# Fv replacements against a Bacteroides phage protein

The target was a phage protein from Bacteroides, or possibly one domain of it. Its binding site lay mainly on β-strands, bordered by loops and a helix.

Target sequence: MENYQWTTTHNTAERTMTHVFKHGRVMVTTDYNSGIAYIQKDGKPLYSVDVDYKSVEEYTQELVALAREDERLGQFSEG

Starting antibody Fv: VH: EVQLVESGGGLVQPGGSLRLSCAASEFTVSSYNMSWVRQAPGKGLEWVSVILFTGSTVYADSVKGRFTISRDSSKNTLYLQMNSLRAEDTAVYYCARYDYKERKSYWGQGTLVTVSS VL: DIQMTQPPSPLFASVGDRVTITCRASQSVRNYLAWYQQKPGKAPKLLIYKASNLQSGVPSRFSGSGSETEFTLTISSLQPDDFATYYCQQLLRFPWTFGQGTKVEIK

Computed backbone of the complex, before any changes:
Amino acid sequence: MENYQWTTTHNTAERTMTHVFKHGRVMVTTDYNSGIAYIQKDGKPLYSVDVDYKSVEEYTQELVALAREDERLGQFSEG
Amino acid sequence: EVQLVESGGGLVQPGGSLRLSCAASEFTVSSYNMSWVRQAPGKGLEWVSVILFTGSTVYADSVKGRFTISRDSSKNTLYLQMNSLRAEDTAVYYCARYDYKERKSYWGQGTLVTVSS
Amino acid sequence: DIQMTQPPSPLFASVGDRVTITCRASQSVRNYLAWYQQKPGKAPKLLIYKASNLQSGVPSRFSGSGSETEFTLTISSLQPDDFATYYCQQLLRFPWTFGQGTKVEIK
Repeated sequence: MENYQWTTTHNTAERTMTHVFKHGRVMVTTDYNSGIAYIQKDGKPLYSVDVDYKSVEEYTQELVALAREDERLGQFSEG
Repeated sequence: EVQLVESGGGLVQPGGSLRLSCAASEFTVSSYNMSWVRQAPGKGLEWVSVILFTGSTVYADSVKGRFTISRDSSKNTLYLQMNSLRAEDTAVYYCARYDYKERKSYWGQGTLVTVSS
Repeated sequence: DIQMTQPPSPLFASVGDRVTITCRASQSVRNYLAWYQQKPGKAPKLLIYKASNLQSGVPSRFSGSGSETEFTLTISSLQPDDFATYYCQQLLRFPWTFGQGTKVEIK
């Protein structure tokens, strides 16, 4: 992976997993019911991606690839 | 089974306001992503807004700042508050739920909003 | 925003024809593309999700293919029930934009 740091929070009651990057500015929330992750910047949703059986590394790489295609996400290592 | 029923459409003058409702049955509205999609008479589908299960919202540029999507878990209802209405907002408005795991999408019957002097 | 482009309407066809409808995205949507069928006065009906997966209850004469920017909906042998308007929608990046639609009409 490129230069990034993240933390992970699981919410078993709501069946979600959230990855937080750039001191809370970029969040990826996975909904286990739908199997879709939502990528947000500063609380604004930008992407929805299928996380079906992806590892944290695989889906983080997909997030990084999307960020390279969309200037709104910016570099994950910038913070 | 799963049903979505829109209501609140009608005739309104430009600059006016209207609130659409979408009553949901057989599922909890706050547990899913819920969307509004509209279709002007004789025209194609236009995505309007979504409220994600997280509570986050997104709007099409054409309605941003004028429309507000919301939900009320106690009434199991999705709302679209439409302010500063324009003639180009005239359309049938559908509410929709997408469910990738069930490989289904659920749409209401639509409610007509007419913005005319 | 990602623009979705479909061929001009109408597309004239006869029962039994193989019908192909294309959809082009202004930038990659990977495989996050859905196809819908809509008949007058009705809500849209999902046919294909994630570019190539047939929705439950949809006849097998419908198929989807493509990825990234170029997508195709195919009806292998057009039936009378298939005269309708078809929309593509990308579901990768917000806003989730639709194509303008392609109406299939009887020749």

All structures and binding outcomes were computed, with no affinity measurements behind them. Binder residues carry HC (heavy chain) or LC (light chain), and unprefixed residues belong to the target. Numbering is sequential along each chain and follows no antibody scheme.

## 1. LC K50N + L92I

The predicted effect of LC K50N + L92I on binding, judged against the starting design, was a reduction. LC Lys50 had formed a salt bridge with Asp50, while LC Leu92 had rested against Tyr47 and Leu66 and paired backbones with Ser48. The mutant could not be placed reliably, so the lost charge and the β-branching of isoleucine remained only possible causes. The starting Fv stayed the working design.

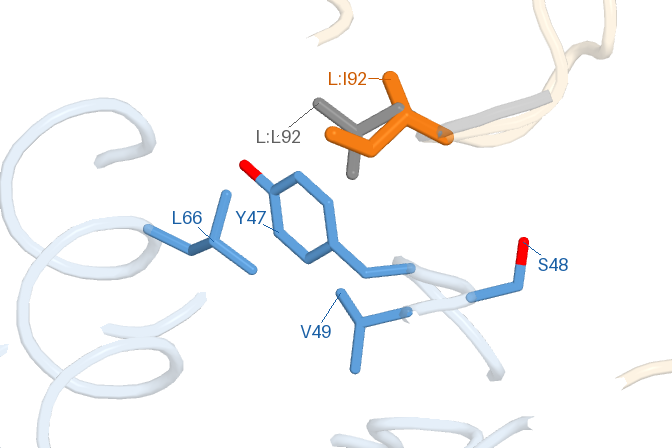
LC L92I overlaid on the earlier pose, with the old side chain gray, the new one orange, and target Tyr47, Ser48, Val49 and Leu66 blue. Each close-up shows one of several predicted models, with close polar atoms joined by dashes; the text follows the consensus of the predictions, so the two can differ.

## 2. HC T57F + LC Y32H

The main finding for HC T57F + LC Y32H was that it strengthened the modelled interaction. LC His32, in CDR-L1, kept the tyrosine's contact with Val49 and hydrogen bond to the Asp50 backbone, but gave up packing against Asp50 and a hydrogen bond to Glu62. HC position 57 only grazed Pro45 with either residue. These contacts did not explain the gain. Both replacements were carried forward.

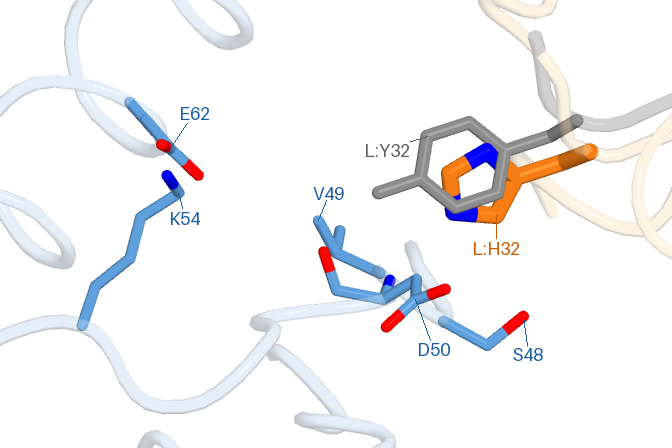
LC Y32H beside target Val49, Asp50 and Glu62.

## 3. LC H32Y

Relative to the working design, LC H32Y made the Fv a poorer predicted binder. LC His32 had touched Val49 and bonded to the Asp50 backbone, whereas the revertant gave no dependable pose. This isolated a preference for histidine, at least alongside HC Phe57, perhaps because the smaller ring fitted better. The histidine stayed.

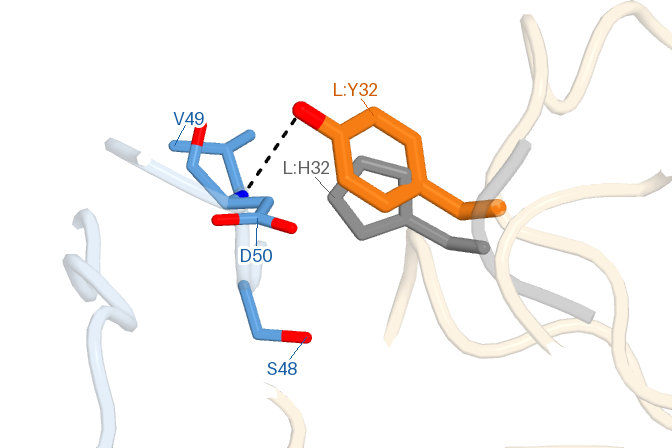
LC H32Y beside target Ser48, Val49 and Asp50.

## 4. HC V58T

The computed effect of HC V58T on binding was an improvement over the working design. Both residues at this CDR-H2 position lay against Pro45, so the contacts offered no explanation. Threonine is close to valine in shape, and its hydroxyl may have suited a partly exposed spot. It was adopted.

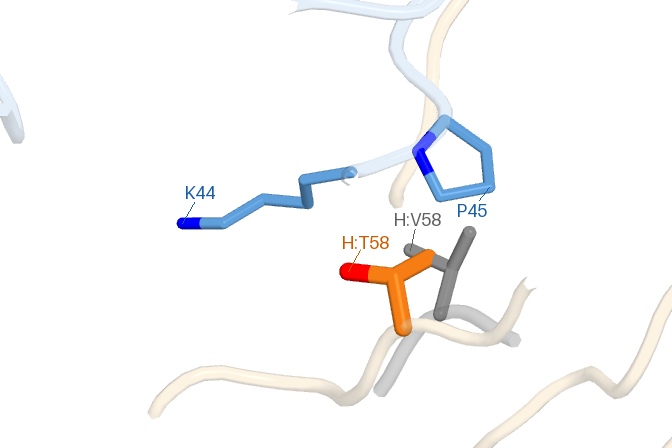
HC V58T near target Lys44 and Pro45.

## 5. HC F57E + T58W

The thing to know about HC F57E + T58W was that it greatly weakened the predicted interaction. HC Phe57 had only brushed Lys44 and Pro45, while HC Thr58 had sat directly against the proline. Tryptophan may have been too bulky there, but the mutant's pose was uncertain and the glutamate could have contributed. Neither was kept.

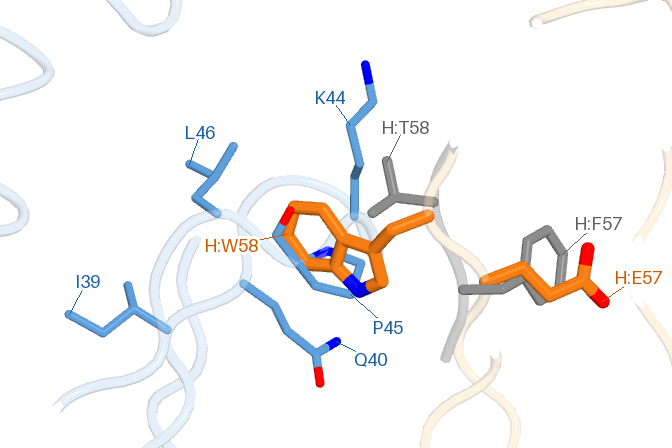
HC F57E + T58W overlaid on the earlier pose, near target Gln40, Lys44, Pro45 and Leu46.

## 6. HC F57Y + LC L92K

Compared with the working design, HC F57Y + LC L92K gave a poorer binder in the model. LC Lys92, in CDR-L3, retained the Tyr47 contact and the backbone pairing with Ser48 but lost the leucine's contact with Val49. HC Tyr57 remained peripheral. A charge in a hydrophobic patch seemed the likelier cost, although it was not tested alone. The mutant was dropped.

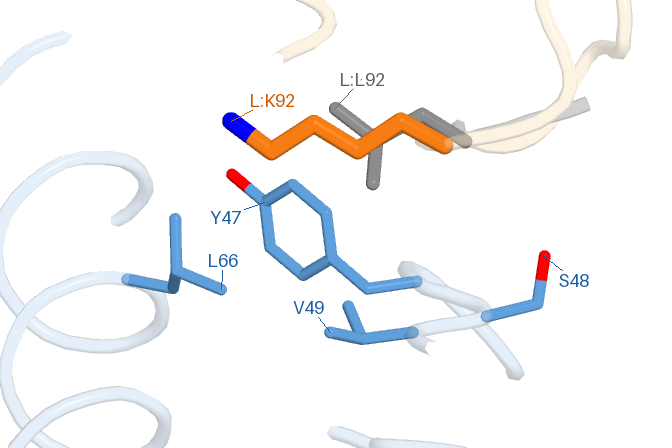
LC L92K among target Tyr47, Ser48, Val49 and Leu66.

## 7. HC L52K + LC L91F

Judged against the working design, the effect of HC L52K + LC L91F was a large reduction in predicted binding. HC Leu52 had nestled against Tyr38 and Pro45, and the LC Leu91 backbone had bonded to Ser48. No trustworthy pose emerged. Burying a charge between two rings, or crowding that backbone bond, could each have done harm. Both replacements were discarded.

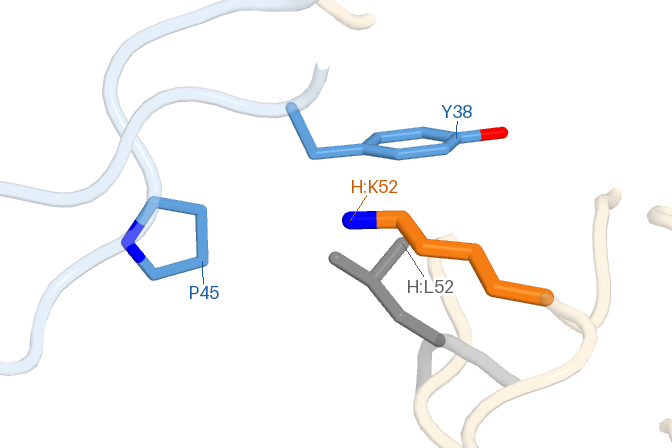
HC L52K beside target Tyr38 and Pro45.

## 8. LC H32L + R93L

The key point about LC H32L + R93L was that it sharply weakened the computed interaction. The leucines still touched Val49 and Tyr47, respectively, but could not reproduce the hydrogen bond to the Asp50 backbone or the salt bridge to Asp70. LC Phe94 and LC Trp96 also lost contact with Ser48. Hydrophobic packing apparently could not stand in for these polar groups, and the working design was unchanged.

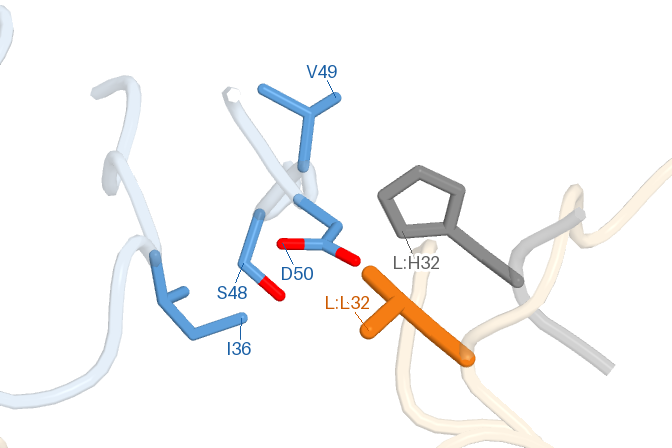
LC H32L near target Ile36, Ser48, Val49 and Asp50.

## 9. HC Y100G + LC R30W

Relative to the working design, HC Y100G + LC R30W made the Fv a poorer predicted binder. Glycine removed the CDR-H3 ring that had leaned on Ile36. LC Trp30 reached Val49 and Leu66 but sacrificed the arginine's salt bridge to Glu62. Either loss, or a more flexible CDR-H3, may have outweighed the new packing. The mutant was set aside.

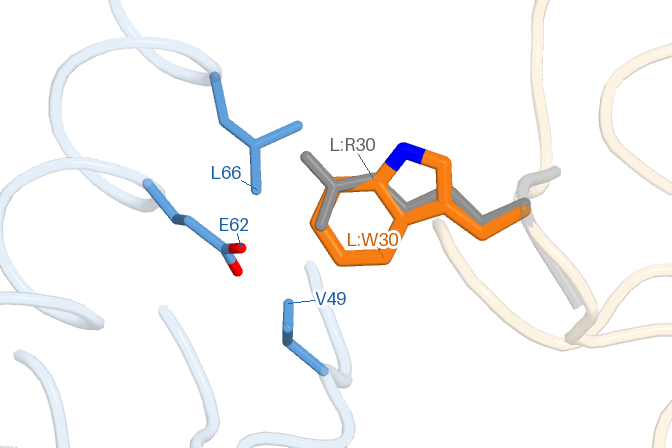
LC R30W near target Val49, Glu62 and Leu66.

## 10. HC T54D

The effect of HC T54D on modelled binding, judged against the working design, was an improvement. HC Thr54 had scarcely reached Thr29 and Gln40, whereas aspartate, a good acceptor for a tyrosine hydroxyl, hydrogen-bonded to Tyr38. The pose shifted: HC Phe53 exchanged Thr16 for Thr29, and HC Tyr100 met Gly35 and paired backbones with Ser34. Hydrogen bonds from HC Asn33 to Tyr38 and from LC His32 to Asp50 disappeared, so the gain may have reflected the whole rearrangement. The aspartate was kept.

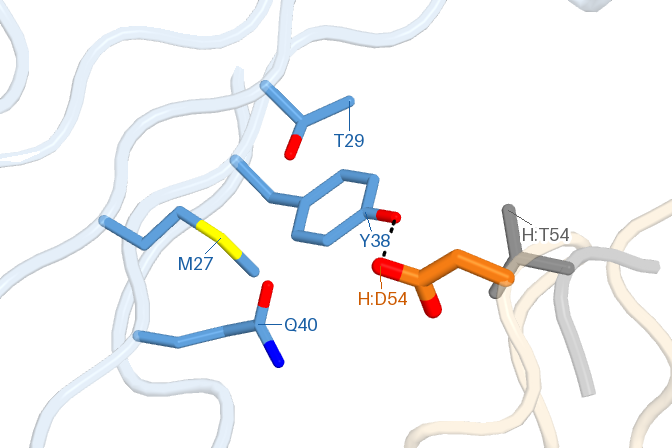
HC T54D among target Met27, Thr29, Tyr38 and Gln40.

## 11. HC T58E + LC K50L

The main finding for HC T58E + LC K50L was a much weaker predicted interaction. HC Thr58 had contacted Pro45, and LC Lys50 had by now bridged to Asp52 while lying against Asp50. The mutant's placement was unreliable. Removing a positive charge beside these aspartates and pressing a carboxylate against proline were both plausible penalties. Neither replacement went forward.

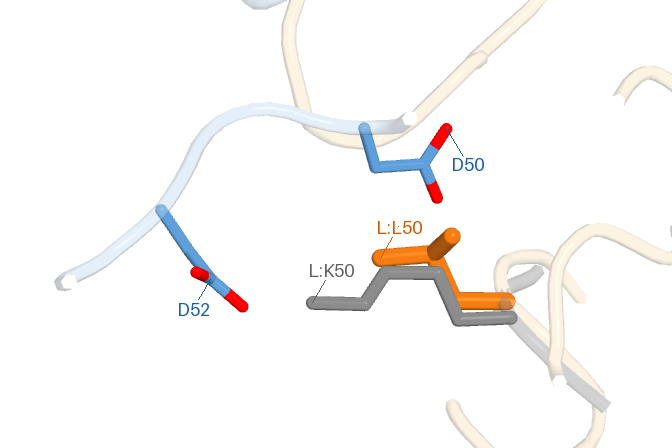
LC K50L overlaid on the earlier pose, beside target Asp50 and Asp52.

## 12. HC S56W + T58W

Compared with the working design, HC S56W + T58W gave a far poorer computed binder. HC Ser56 had hydrogen-bonded to Gln40, and both small residues had fitted against Pro45. The tryptophans probably overfilled this space, though no credible pose was available to show it. The mutant was rejected.

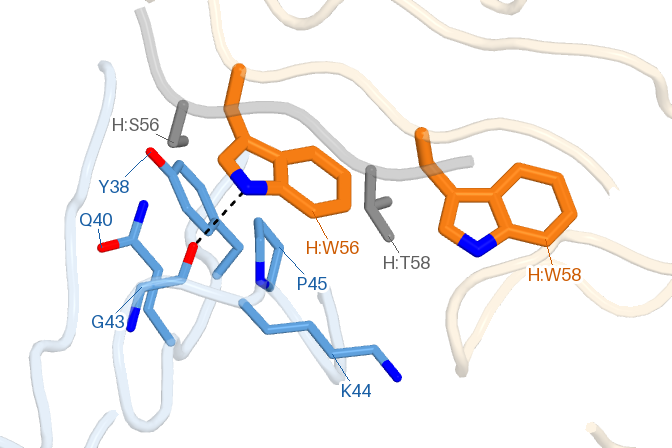
HC S56W + T58W near target Tyr38, Gln40, Gly43 and Pro45.

## 13. HC D99N

The predicted effect of HC D99N on binding was about neutral. Both residues only skimmed Ser34, suggesting that the charge mattered little. Elsewhere, HC Asn33 gained contact with Ile36, while HC Tyr100 lost its backbone bond to Ser34. The working design retained aspartate.

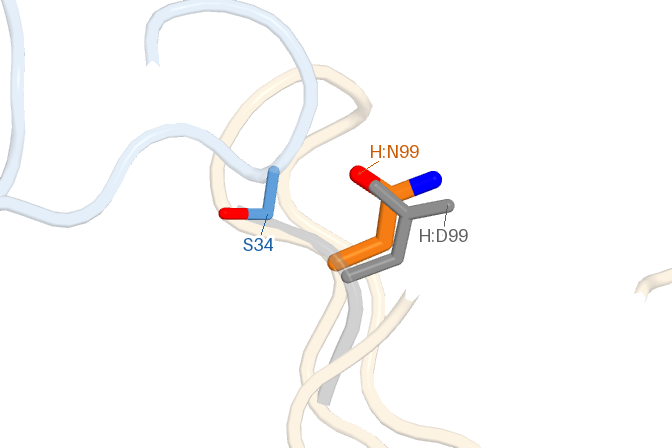
HC D99N beside target Ser34.

## 14. HC L52M + Y100F

The thing to know about HC L52M + Y100F was that it strengthened the modelled interaction. HC Met52 preserved the packing against Tyr38 and Pro45. HC Phe100 kept the tyrosine's contacts with Ser34, Gly35 and Asp50 and added Ile36. Nearby, HC Asp54 gained a hydrogen bond to Gln40, HC Lys101 met Ser34, and HC Arg103 formed a salt bridge with Asp50. A flexible methionine or a less polar ring may have let the loops settle closer. Both were carried forward, their shares unresolved.

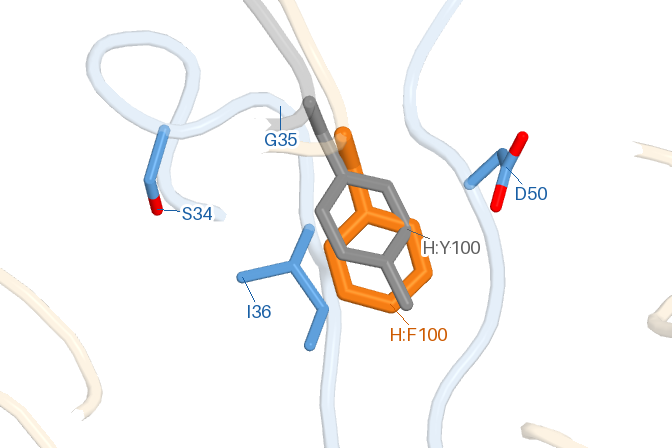
HC Y100F among target Ser34, Gly35, Ile36 and Asp50.

## 15. HC Y32K + F53G

Relative to the working design, HC Y32K + F53G left the Fv a roughly equivalent predicted binder. HC Tyr32 had rested on Ser34, and HC Phe53 had covered Thr18, Thr29, Asp31 and Tyr38, but their successors hardly reached the target. HC Ser56 and HC Lys101 lost contacts too. The structures did not explain why so much loss was tolerated. The mutant was not adopted.

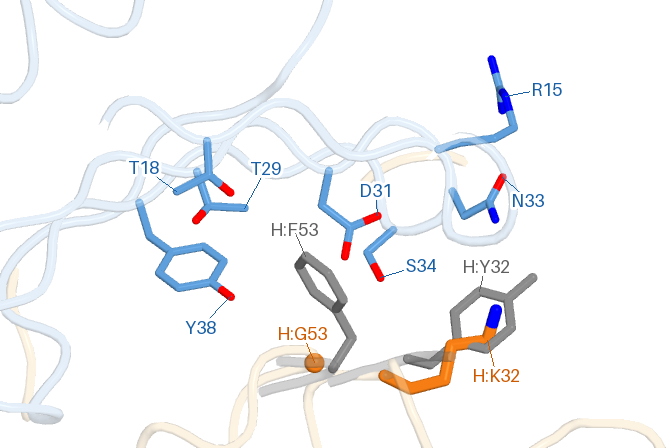
HC Y32K + F53G near target Thr18, Thr29, Asp31, Ser34 and Tyr38.

## The final design and the target's preferences

Mutant 14 was the best overall and was predicted to bind far better than the start, with a confidently modelled interface. It carried HC L52M + T54D + T57F + V58T + Y100F and LC Y32H.

Final sequence: VH: EVQLVESGGGLVQPGGSLRLSCAASEFTVSSYNMSWVRQAPGKGLEWVSVIMFDGSFTYADSVKGRFTISRDSSKNTLYLQMNSLRAEDTAVYYCARYDFKERKSYWGQGTLVTVSS VL: DIQMTQPPSPLFASVGDRVTITCRASQSVRNHLAWYQQKPGKAPKLLIYKASNLQSGVPSRFSGSGSETEFTLTISSLQPDDFATYYCQQLLRFPWTFGQGTKVEIK

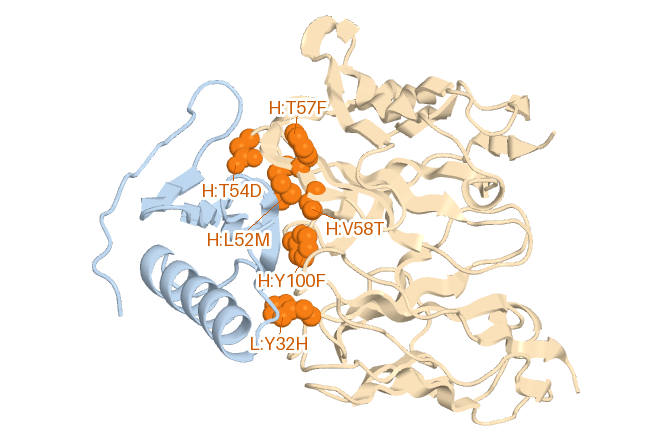
The final complex, with the target pale blue, the binder pale orange and side chains that differ from the start as orange spheres.

Around Tyr38, Gln40 and Pro45, the predictions favored a close-fitting CDR-H2: a hydrophobic residue at HC 52, a hydrogen-bonding aspartate at HC 54, and small polar residues at HC 56 and HC 58. They also favored an aromatic ring at HC 100, beside Gly35 and Ile36. HC Phe53 appeared less essential than its contacts suggested.

In the light chain, CDR-L3 bonded through its backbone to Leu46 and Ser48, with hydrophobic LC Leu92 and LC Phe94 against Tyr47. The favored designs had histidine at LC 32 and kept LC Arg30, LC Lys50 and LC Arg93 opposite Glu62, Asp52 and Asp70.

The predictions argued against removing those positive charges, placing charge at HC 52, HC 58 or LC 92, and crowding Pro45 with tryptophan. These cautions all came from paired replacements, so they were less certain than the individually tested preferences for HC Asp54, HC Thr58 and LC His32.